Interviewer: The target is a CID domain-containing protein from Dothideomycetes: MAFTEDSLKAKLSSLNETQEAISTVGQWILFHRRHAERIAQVWIQRMRESTPSKKLVLIYLANEITQTSKMRKKEEFLRAFEPILADATQIAYKGSPADTQNKIRRVVEVWRQRNIFNPAVQQEVREEA

The starting binder is a nanobody: DVQLVESGGGLVQPGGSLRLSCAASGRTIINDVVGWFRQAPGKEREFVVAINELGFTKDAVSLEGRFTISRDNAKNTVYLQINSLRPEDTAVYYCASGRGLVTLIPPSPSSYDYWGQGTLVTVSS

Modelled complex:
Amino acid sequence: MAFTEDSLKAKLSSLNETQEAISTVGQWILFHRRHAERIAQVWIQRMRESTPSKKLVLIYLANEITQTSKMRKKEEFLRAFEPILADATQIAYKGSPADTQNKIRRVVEVWRQRNIFNPAVQQEVREEA
Amino acid sequence: DVQLVESGGGLVQPGGSLRLSCAASGRTIINDVVGWFRQAPGKEREFVVAINELGFTKDAVSLEGRFTISRDNAKNTVYLQINSLRPEDTAVYYCASGRGLVTLIPPSPSSYDYWGQGTLVTVSS
């Protein structure tokens, strides 16, 4: 189906912390990689508006999208997320319980070890978590 | 050389508990999916439980939650806690690791690159 911002918002609302939900929404997003910049902007706006638990789920979604893009050698989502990822990490990390903070740090460490993002972005993201 | 070494197998009574360990050397498995499989005599190797690089776990539904995986990244080690042991749990238990780039945990042995030698668990009265 065609991409609309409303369709994306509906799918972000349906997200929960299950692997199935994250994978299903992630696959739909990856299909629409020509809209990567718009998707990243809707994603970070949702991050700003969400509860701490939902923020973590959004981090898991970004992880699914960007790691899959890296594996497939498609740069659109990597370029779209790199400029916003440090801010998003700070937003998700601040005000979260310790358990949630630990999970965010784990994702950031995986990104660093796998060289998902360019080194400058990796350093900025690590500083926020 | 990458090695996965299972330990902790042995003879236990029905209803008992056992904790298996899988220690890795030659490779840091912190970013891997790590799984436990088992093979009973005369049967095919079957999926038990796995944990991915983000801490998500998946277990075989038929095992009714009696098998719990955990990970100690500082020790490069993964554990399998087996509770309420039954005679049908008698098997050689294998640790396996593979690259986890996505959220889903694969139940297929073909998705795992490194395998241990196995440790025998025998459940008998």
């Amino acid at each position: 189906m065609a991409f609309t911002e409303d369709s994306l918002k509906a799918k972000l609302s349906s997200l929960n912390e299950t692997q199935e939900a994250i994978s299903t929404v992630g696959q739909w997003i990856l299909f629409h990689r020509r809209h990567a910049e718009r998707i990243a902007q809707v994603w970070i706006q949702r991050m700003r508006e969400s509860t701490p638990s939902k923020k973590l789920v959004l981090i898991y979604l970004a992880n699914e999208i960007t790691q899959t893009s890296k594996m497939r050698k498609k740069e659109e989502f990597l370029r779209a997320f790199e400029p916003i990822l440090a801010d998003a990490t700070q937003i998700a990390y601040k005000g979260s319980p310790a358990d949630t903070q630990n999970k965010i740090r784990r994702v950031v460490e995986v990104w660093r070890q796998r060289n998902i993002f360019n080194p400058a972005v990796q350093q900025e993201v690590r500083e926020e978590a | 050389d990458v090695q996965l070494v299972e330990s902790g197998g042995g003879l236990v009574q029905p209803g008992g508990s056992l904790r298996l360990s899988c220690a890795a050397s030659g490779r840091t498995i912190i970013n891997d999916v790590v799984g436990w499989f088992r093979q009973a005599p005369g049967k095919e190797r079957e999926f038990v439980v796995a944990i991915n690089e983000l801490g998500f776990t998946k277990d075989a539904v038929s095992l009714e939650g009696r098998f719990t995986i955990s990970r100690d990244n500082a020790k490069n080690t993964v554990y399998l806690q087996i509770n309420s042991l039954r005679p049908e749990d008698t098997a050689v238990y294998y640790c396996a690791s593979g690259r986890g780039l996505v959220t889903l945990i694969p139940p297929s042995p073909s998705s795992y690159d490194y395998w241990g030698q196995g440790t025998l668990v025998t459940v008998s009265s």

How does it sit?

Designer: Against a mostly helical surface. Numbering runs sequentially along each chain, not by an antibody scheme. In CDR1, Asn31 hydrogen-bonds to the target's Arg106 and Gln113. In CDR2, Glu53 forms a salt bridge with target Arg114, while Leu54 and Phe56 lean on target Tyr60. In CDR3, Thr103 hydrogen-bonds to target Glu64. All structures and binding effects here are computed, not measured.

Interviewer: Take serine in place of Asn31 and methionine in place of Leu54.

Designer: Mutated residues are always the binder's, and the partners I name are the target's. Asn31 bonds to Arg106 and Gln113, and Leu54 touches Tyr60 and Val107. This mutant ranks lower than the start, which remains the parent, our best design so far. It has no reliably predicted placement, so contacts cannot explain why.

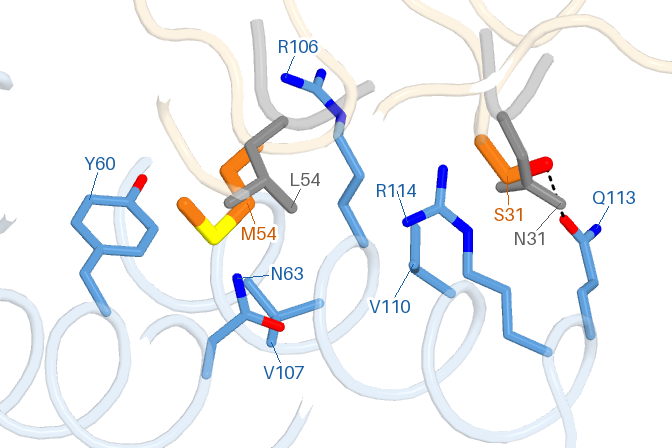
Serine in place of Asn31 and methionine in place of Leu54 near target Tyr60, Arg106 and Gln113, with old side chains gray, new ones orange and target residues blue. These views use one predicted model apiece and draw its polar contacts as dashes; the text follows the consensus of the predictions, so the two can differ.

Interviewer: What about phenylalanine in place of Glu53 and glutamine in place of Arg99?

Designer: Glu53 has its salt bridge and touches Val110, while Arg99 has no lasting partner. Predicted affinity is higher, and both mutations enter the parent. Phe53 lies against Arg106, Val107 and Val110, and Gln99's backbone bonds to Arg114. Covering the valines may outweigh the lost salt bridge, though removing a positive charge near Arg114 could also help.

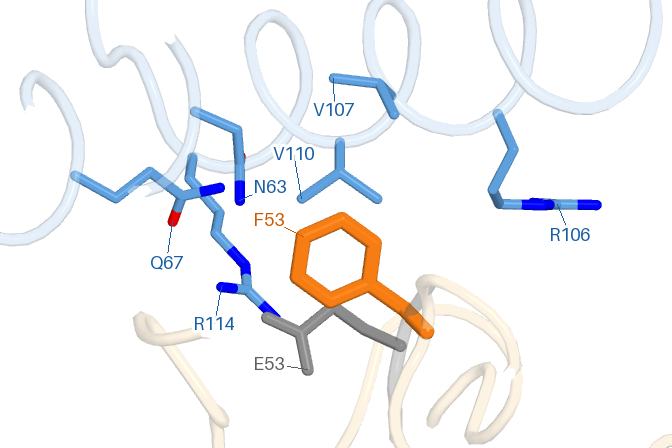
Phenylalanine in place of Glu53, with target Arg106, Val107, Val110 and Arg114.

Interviewer: And leucine in place of both Phe53 and Phe56?

Designer: Phe53 covers that valine patch, and Phe56 spans Glu17, Thr18, Gln19, Ile22 and Tyr60. The mutant ranks lower. Leu53 loses Val107, and Leu56 reaches only Gln19. The smaller side chains probably leave surface uncovered, though either could be responsible.

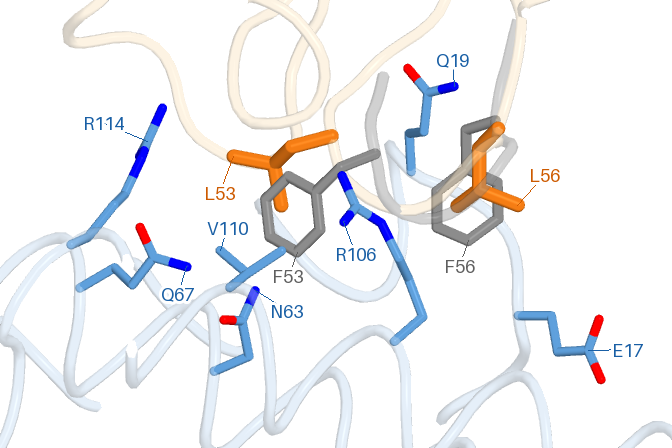
Leucine in place of Phe53 and Phe56, with target Glu17, Gln19, Arg106 and Val110.

Interviewer: Threonine in place of Leu54, with lysine in place of Val102?

Designer: Leu54 rests on Tyr60, and Val102 on Glu64. Predicted affinity is much lower. Lysine beside a glutamate might look attractive, but the complex is too uncertain to show any such pairing or to explain the drop.

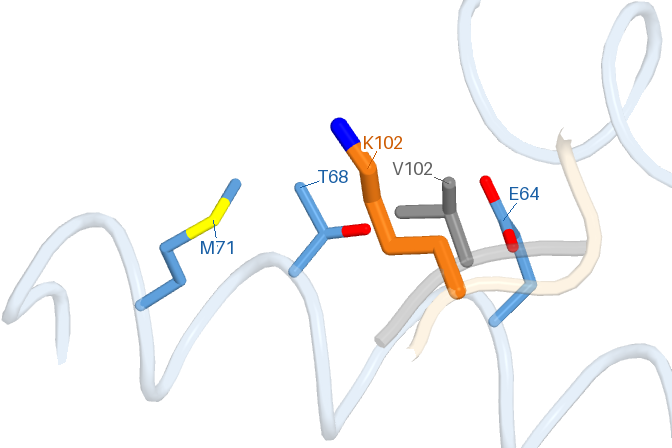
Lysine in place of Val102, with target Glu64, Thr68 and Met71.

Interviewer: How does serine in place of Asn31 fare alongside aspartate in place of Gln99?

Designer: Asn31's side chain bonds to Arg106 and Gln113, and Gln99's backbone to Arg114. The pair is computed to be unfavorable. Ser31 keeps Val110 and a backbone bond to Arg114 but loses the side-chain bonds, perhaps because it is too short. Asp99 only grazes Arg114, despite their opposite charges.

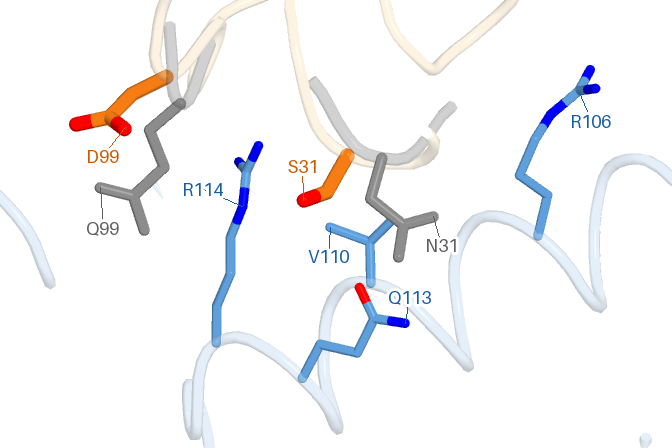
Serine in place of Asn31 and aspartate in place of Gln99, with target Arg106, Gln113 and Arg114.

Interviewer: Consider phenylalanine in place of Leu101 and asparagine in place of Thr103.

Designer: Leu101 touches Gln67, Met71 and Arg114. Thr103 fits against Gln19 and Ile22 and bonds to Glu64 through both backbone and side chain. This one ranks far lower. Phe101 retains only Met71, while Asn103 still bonds to Glu64 but loses the backbone bond there and the Ile22 contact. Threonine's compact shape may matter as much as its polarity.

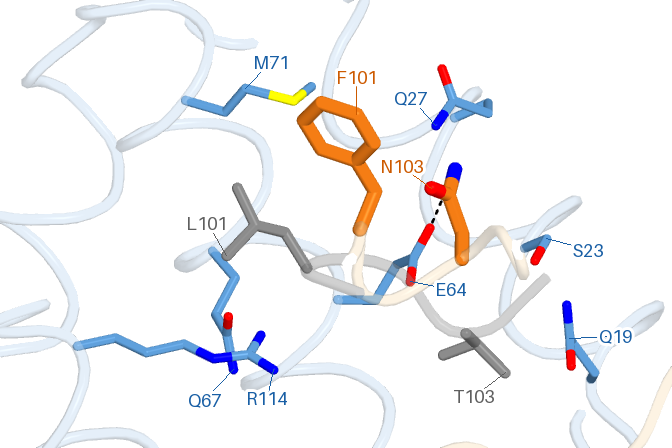
Phenylalanine in place of Leu101 and asparagine in place of Thr103, with target Gln19, Glu64 and Met71.

Interviewer: Glutamate in place of Asn31, plus tryptophan in place of Leu54?

Designer: Asn31 has its bonds to Arg106 and Gln113, and Leu54 meets Tyr60. The combination is computed to be strongly unfavorable. Tryptophan may be too bulky, but without a dependable model of the complex that is a guess.

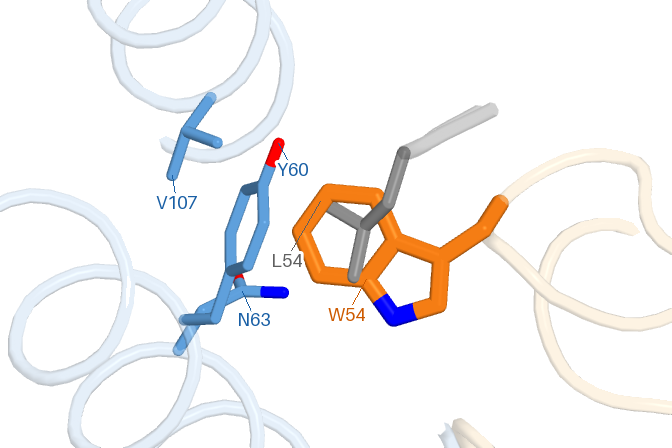
Tryptophan in place of Leu54, with target Tyr60, Asn63 and Val107.

Interviewer: What happens with tryptophan in place of Phe56 and valine in place of Leu101?

Designer: Phe56 lies between the Glu17 loop and Tyr60, and Leu101 reaches Gln67, Met71 and Arg114. Predicted affinity is lower. Trp56 keeps most of the old partners but not Glu17, and Val101 holds only Met71. The larger ring apparently adds nothing, although the two effects cannot be separated.

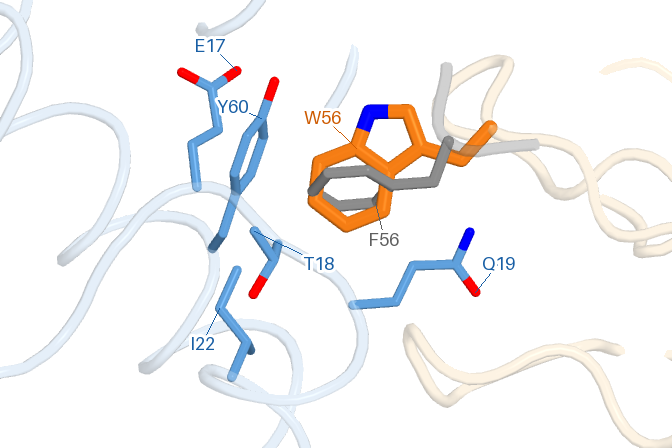
Tryptophan in place of Phe56, with target Thr18, Gln19, Ile22 and Tyr60.

Interviewer: Now phenylalanine in place of Asn31 and isoleucine in place of Phe53.

Designer: Asn31 supplies hydrogen bonds, Phe53 supplies nonpolar cover, and both touch Val110. The mutant ranks about level with the parent, which stays. Phe31 spreads over Arg106, Glu109, Val110 and Gln113, while Ile53 leaves the valines for Arg114. The new ring may make up for what is lost.

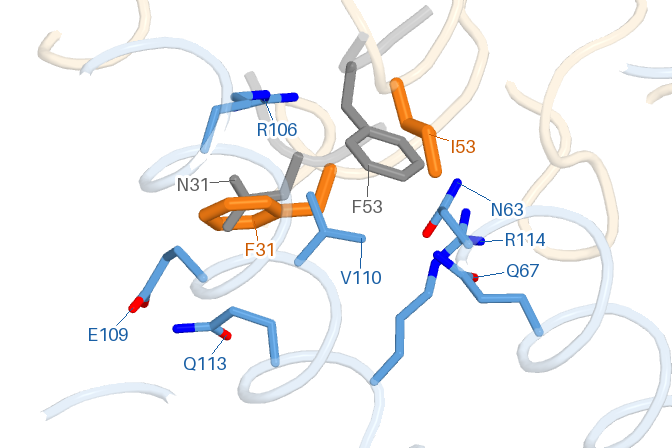
Phenylalanine in place of Asn31 and isoleucine in place of Phe53, with target Arg106, Glu109, Val110 and Arg114.

Interviewer: Glycine in place of Asn31, and proline in place of Phe56?

Designer: Asn31 holds Arg106 and Gln113, and Phe56 covers the patch around Ile22. The result ranks much lower, with no trustworthy binding position. Removing both the amide and the ring plausibly weakens separate parts of the interface at once.

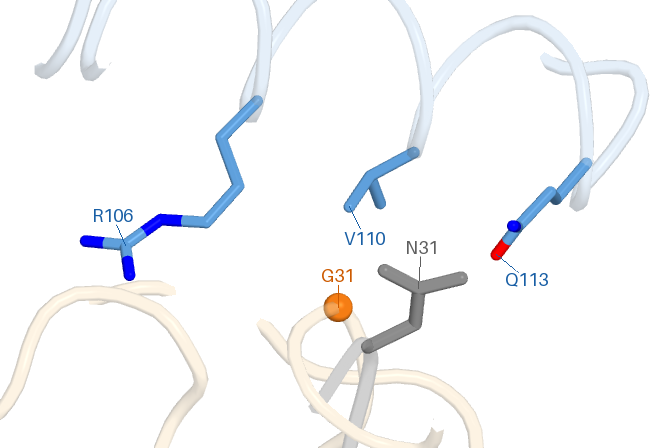
Glycine in place of Asn31, with target Arg106, Val110 and Gln113.

Interviewer: Suppose tyrosine goes in place of both Asn31 and Thr103.

Designer: Asn31 bonds to Arg106 and Gln113, and Thr103 to Glu64. Predicted affinity is far lower. Tyr31 lies along Glu109, Val110 and Gln113, while Tyr103 keeps Gln19 but loses Glu64 and Ile22. Since a ring at 31 was tolerated in another pairing, I suspect position 103 more.

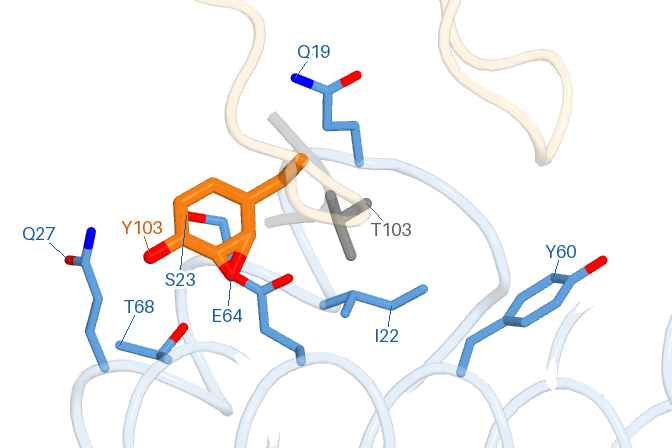
Tyrosine in place of Thr103, with target Gln19, Ile22 and Glu64.

Interviewer: Tryptophan in place of Phe53, together with asparagine in place of Gly100?

Designer: Phe53 sits on Arg106 and the valines, and Gly100's backbone bonds to Arg114. This is computed to be very unfavorable. Yet those contacts survive, and Trp53 adds Asn63. Binder Thr57 loses a backbone bond to Gln19, but the contacts hardly explain so large a drop.

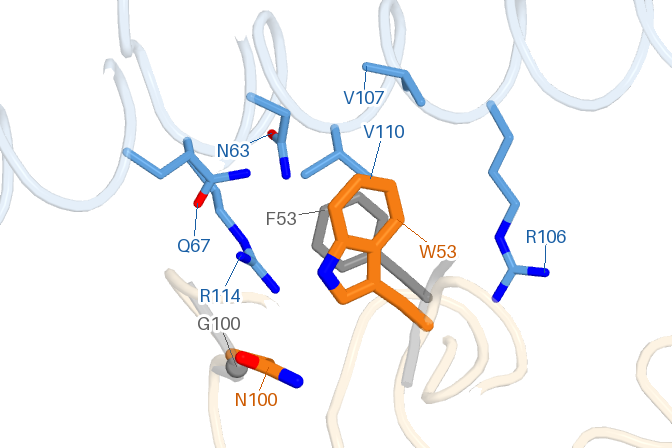
Tryptophan in place of Phe53 and asparagine in place of Gly100, with target Asn63, Val107, Val110 and Arg114.

Interviewer: What of aspartate in place of Thr103 and lysine in place of Leu104?

Designer: Thr103 bonds to Glu64, and Leu104 rests against Gln19 and Ser23. The mutant ranks lower. Asp103 puts a negative charge beside Glu64, which probably repels it, and Lys104 scarcely reaches Gln19.

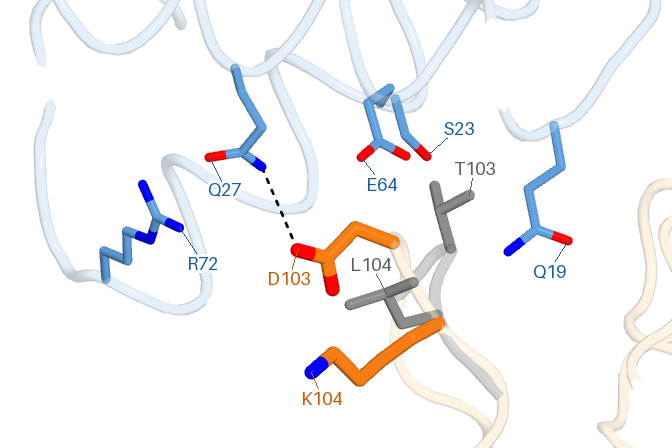
Aspartate in place of Thr103 and lysine in place of Leu104, with the old binder overlaid on the new pose, near target Gln19, Ser23 and Glu64.

Interviewer: And aspartate in place of Asn31 with valine in place of Thr103?

Designer: Both old side chains make hydrogen bonds, Asn31 to Arg106 and Gln113, Thr103 to Glu64. Predicted affinity is much lower, and the binder finds no convincing position. The replacements preserve shape but cannot donate side-chain hydrogen bonds, which may be what is missing.

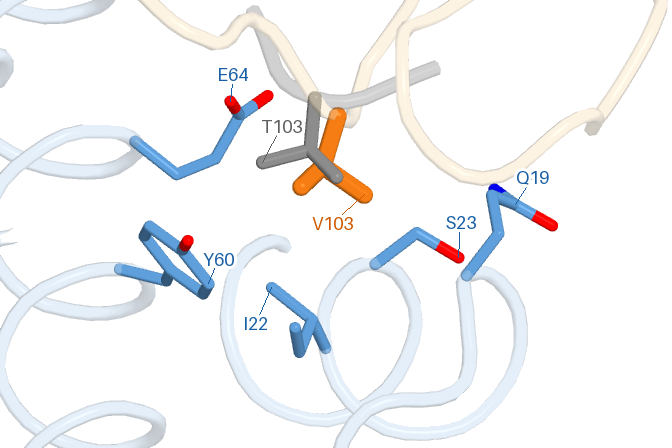
Valine in place of Thr103, with target Gln19, Ile22 and Glu64.

Interviewer: Proline in place of Leu101, with lysine in place of Asp113?

Designer: Both are in CDR3. Leu101 touches Gln67, Met71 and Arg114, while the binder's Asp113 has no regular partner. This mutant ranks far higher and becomes the parent. Neither new residue keeps a steady hold on the target, but binder Val102 gains Asn63 and Gln67, and binder Phe53 gains Asn63. Proline may stiffen the loop in a useful shape, or the charge reversal may act indirectly.

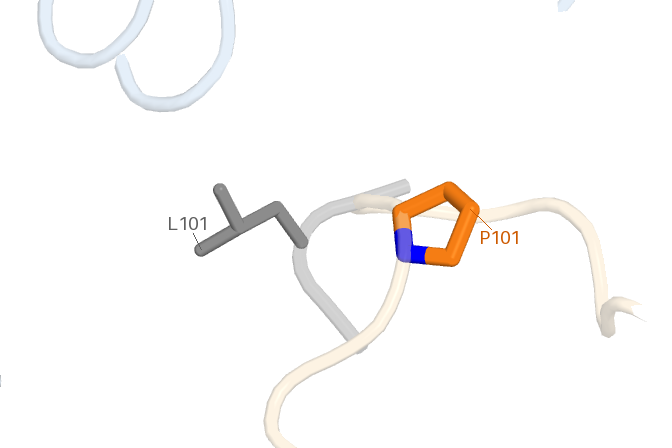
Proline in place of Leu101, with the old binder overlaid on the new pose and no target residue near enough to draw.

Interviewer: On that parent, methionine in place of Asn31 and leucine in place of Phe53?

Designer: Asn31 still bonds to Arg106 and Gln113, and Phe53 now spans Asn63, Arg106 and the valines. The pair is computed to be strongly unfavorable. Met31 touches Val110 and Arg114 without hydrogen bonding, and Leu53 merely brushes Gln67 and Arg106. Neither seems to compensate for the other.

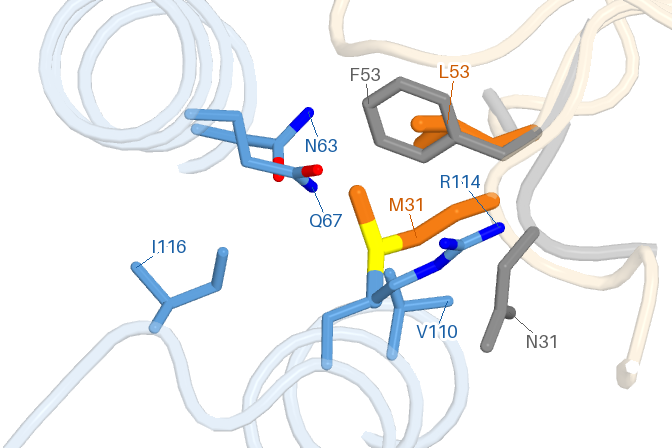
Methionine in place of Asn31 and leucine in place of Phe53, with the old binder overlaid on the new pose, near target Gln67, Val110 and Arg114.

Interviewer: Tryptophan in place of Phe53 and lysine in place of Leu104?

Designer: Phe53 covers that same patch, and Leu104 meets Gln19 and Ser23. Predicted affinity is far lower. Trp53 loses Arg106, Lys104 makes little contact, and binder Leu54 and Thr57 lose their backbone bonds to Tyr60 and Gln19. The larger ring may displace CDR2, though lysine could share the blame.

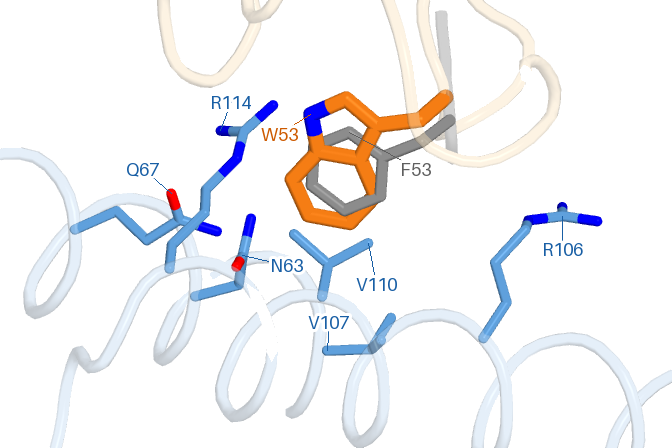
Tryptophan in place of Phe53, with target Asn63, Arg106, Val107 and Val110.

Interviewer: Which design is best overall?

Designer: The one with phenylalanine in place of Glu53, glutamine in place of Arg99, proline in place of Leu101 and lysine in place of Asp113. It ranks far higher than the start, with a confidently predicted interface.

Its sequence is: DVQLVESGGGLVQPGGSLRLSCAASGRTIINDVVGWFRQAPGKEREFVVAINFLGFTKDAVSLEGRFTISRDNAKNTVYLQINSLRPEDTAVYYCASGQGPVTLIPPSPSSYKYWGQGTLVTVSS

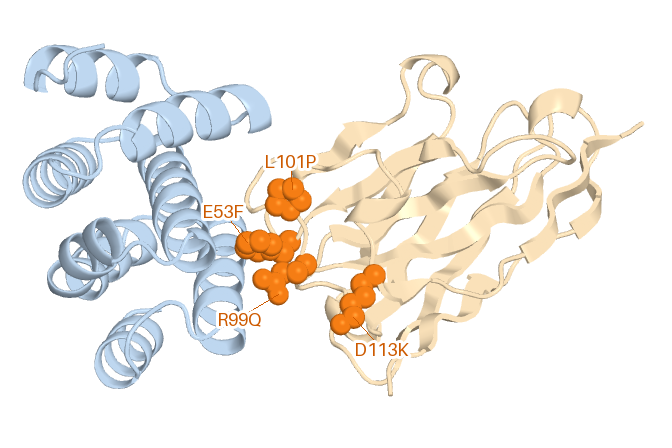
The whole final complex, with the target pale blue, the binder pale orange and side chains that differ from the start as orange spheres.

Interviewer: So what does this target want from a binder?

Designer: The predictions favor phenylalanine at binder position 53, over target Val107 and Val110, and at 56, against target Ile22 and Tyr60. They favor a small hydrogen-bond donor, threonine, at 103 facing target Glu64, and asparagine at 31 for target Arg106 and Gln113, though phenylalanine there is tolerated alongside Ile53. Leu54, Val102 and Leu104 supply nonpolar contact, and Pro101 with Lys113 seems to help indirectly.

Mutations always come in pairs here, so individual credit is tentative. Still, the predictions argue against leucine or tryptophan at 53 and 56, an acid or a bulky ring at 103, and lysine at 102 or 104. Nor do they reward an acid merely for sitting near the target's arginines.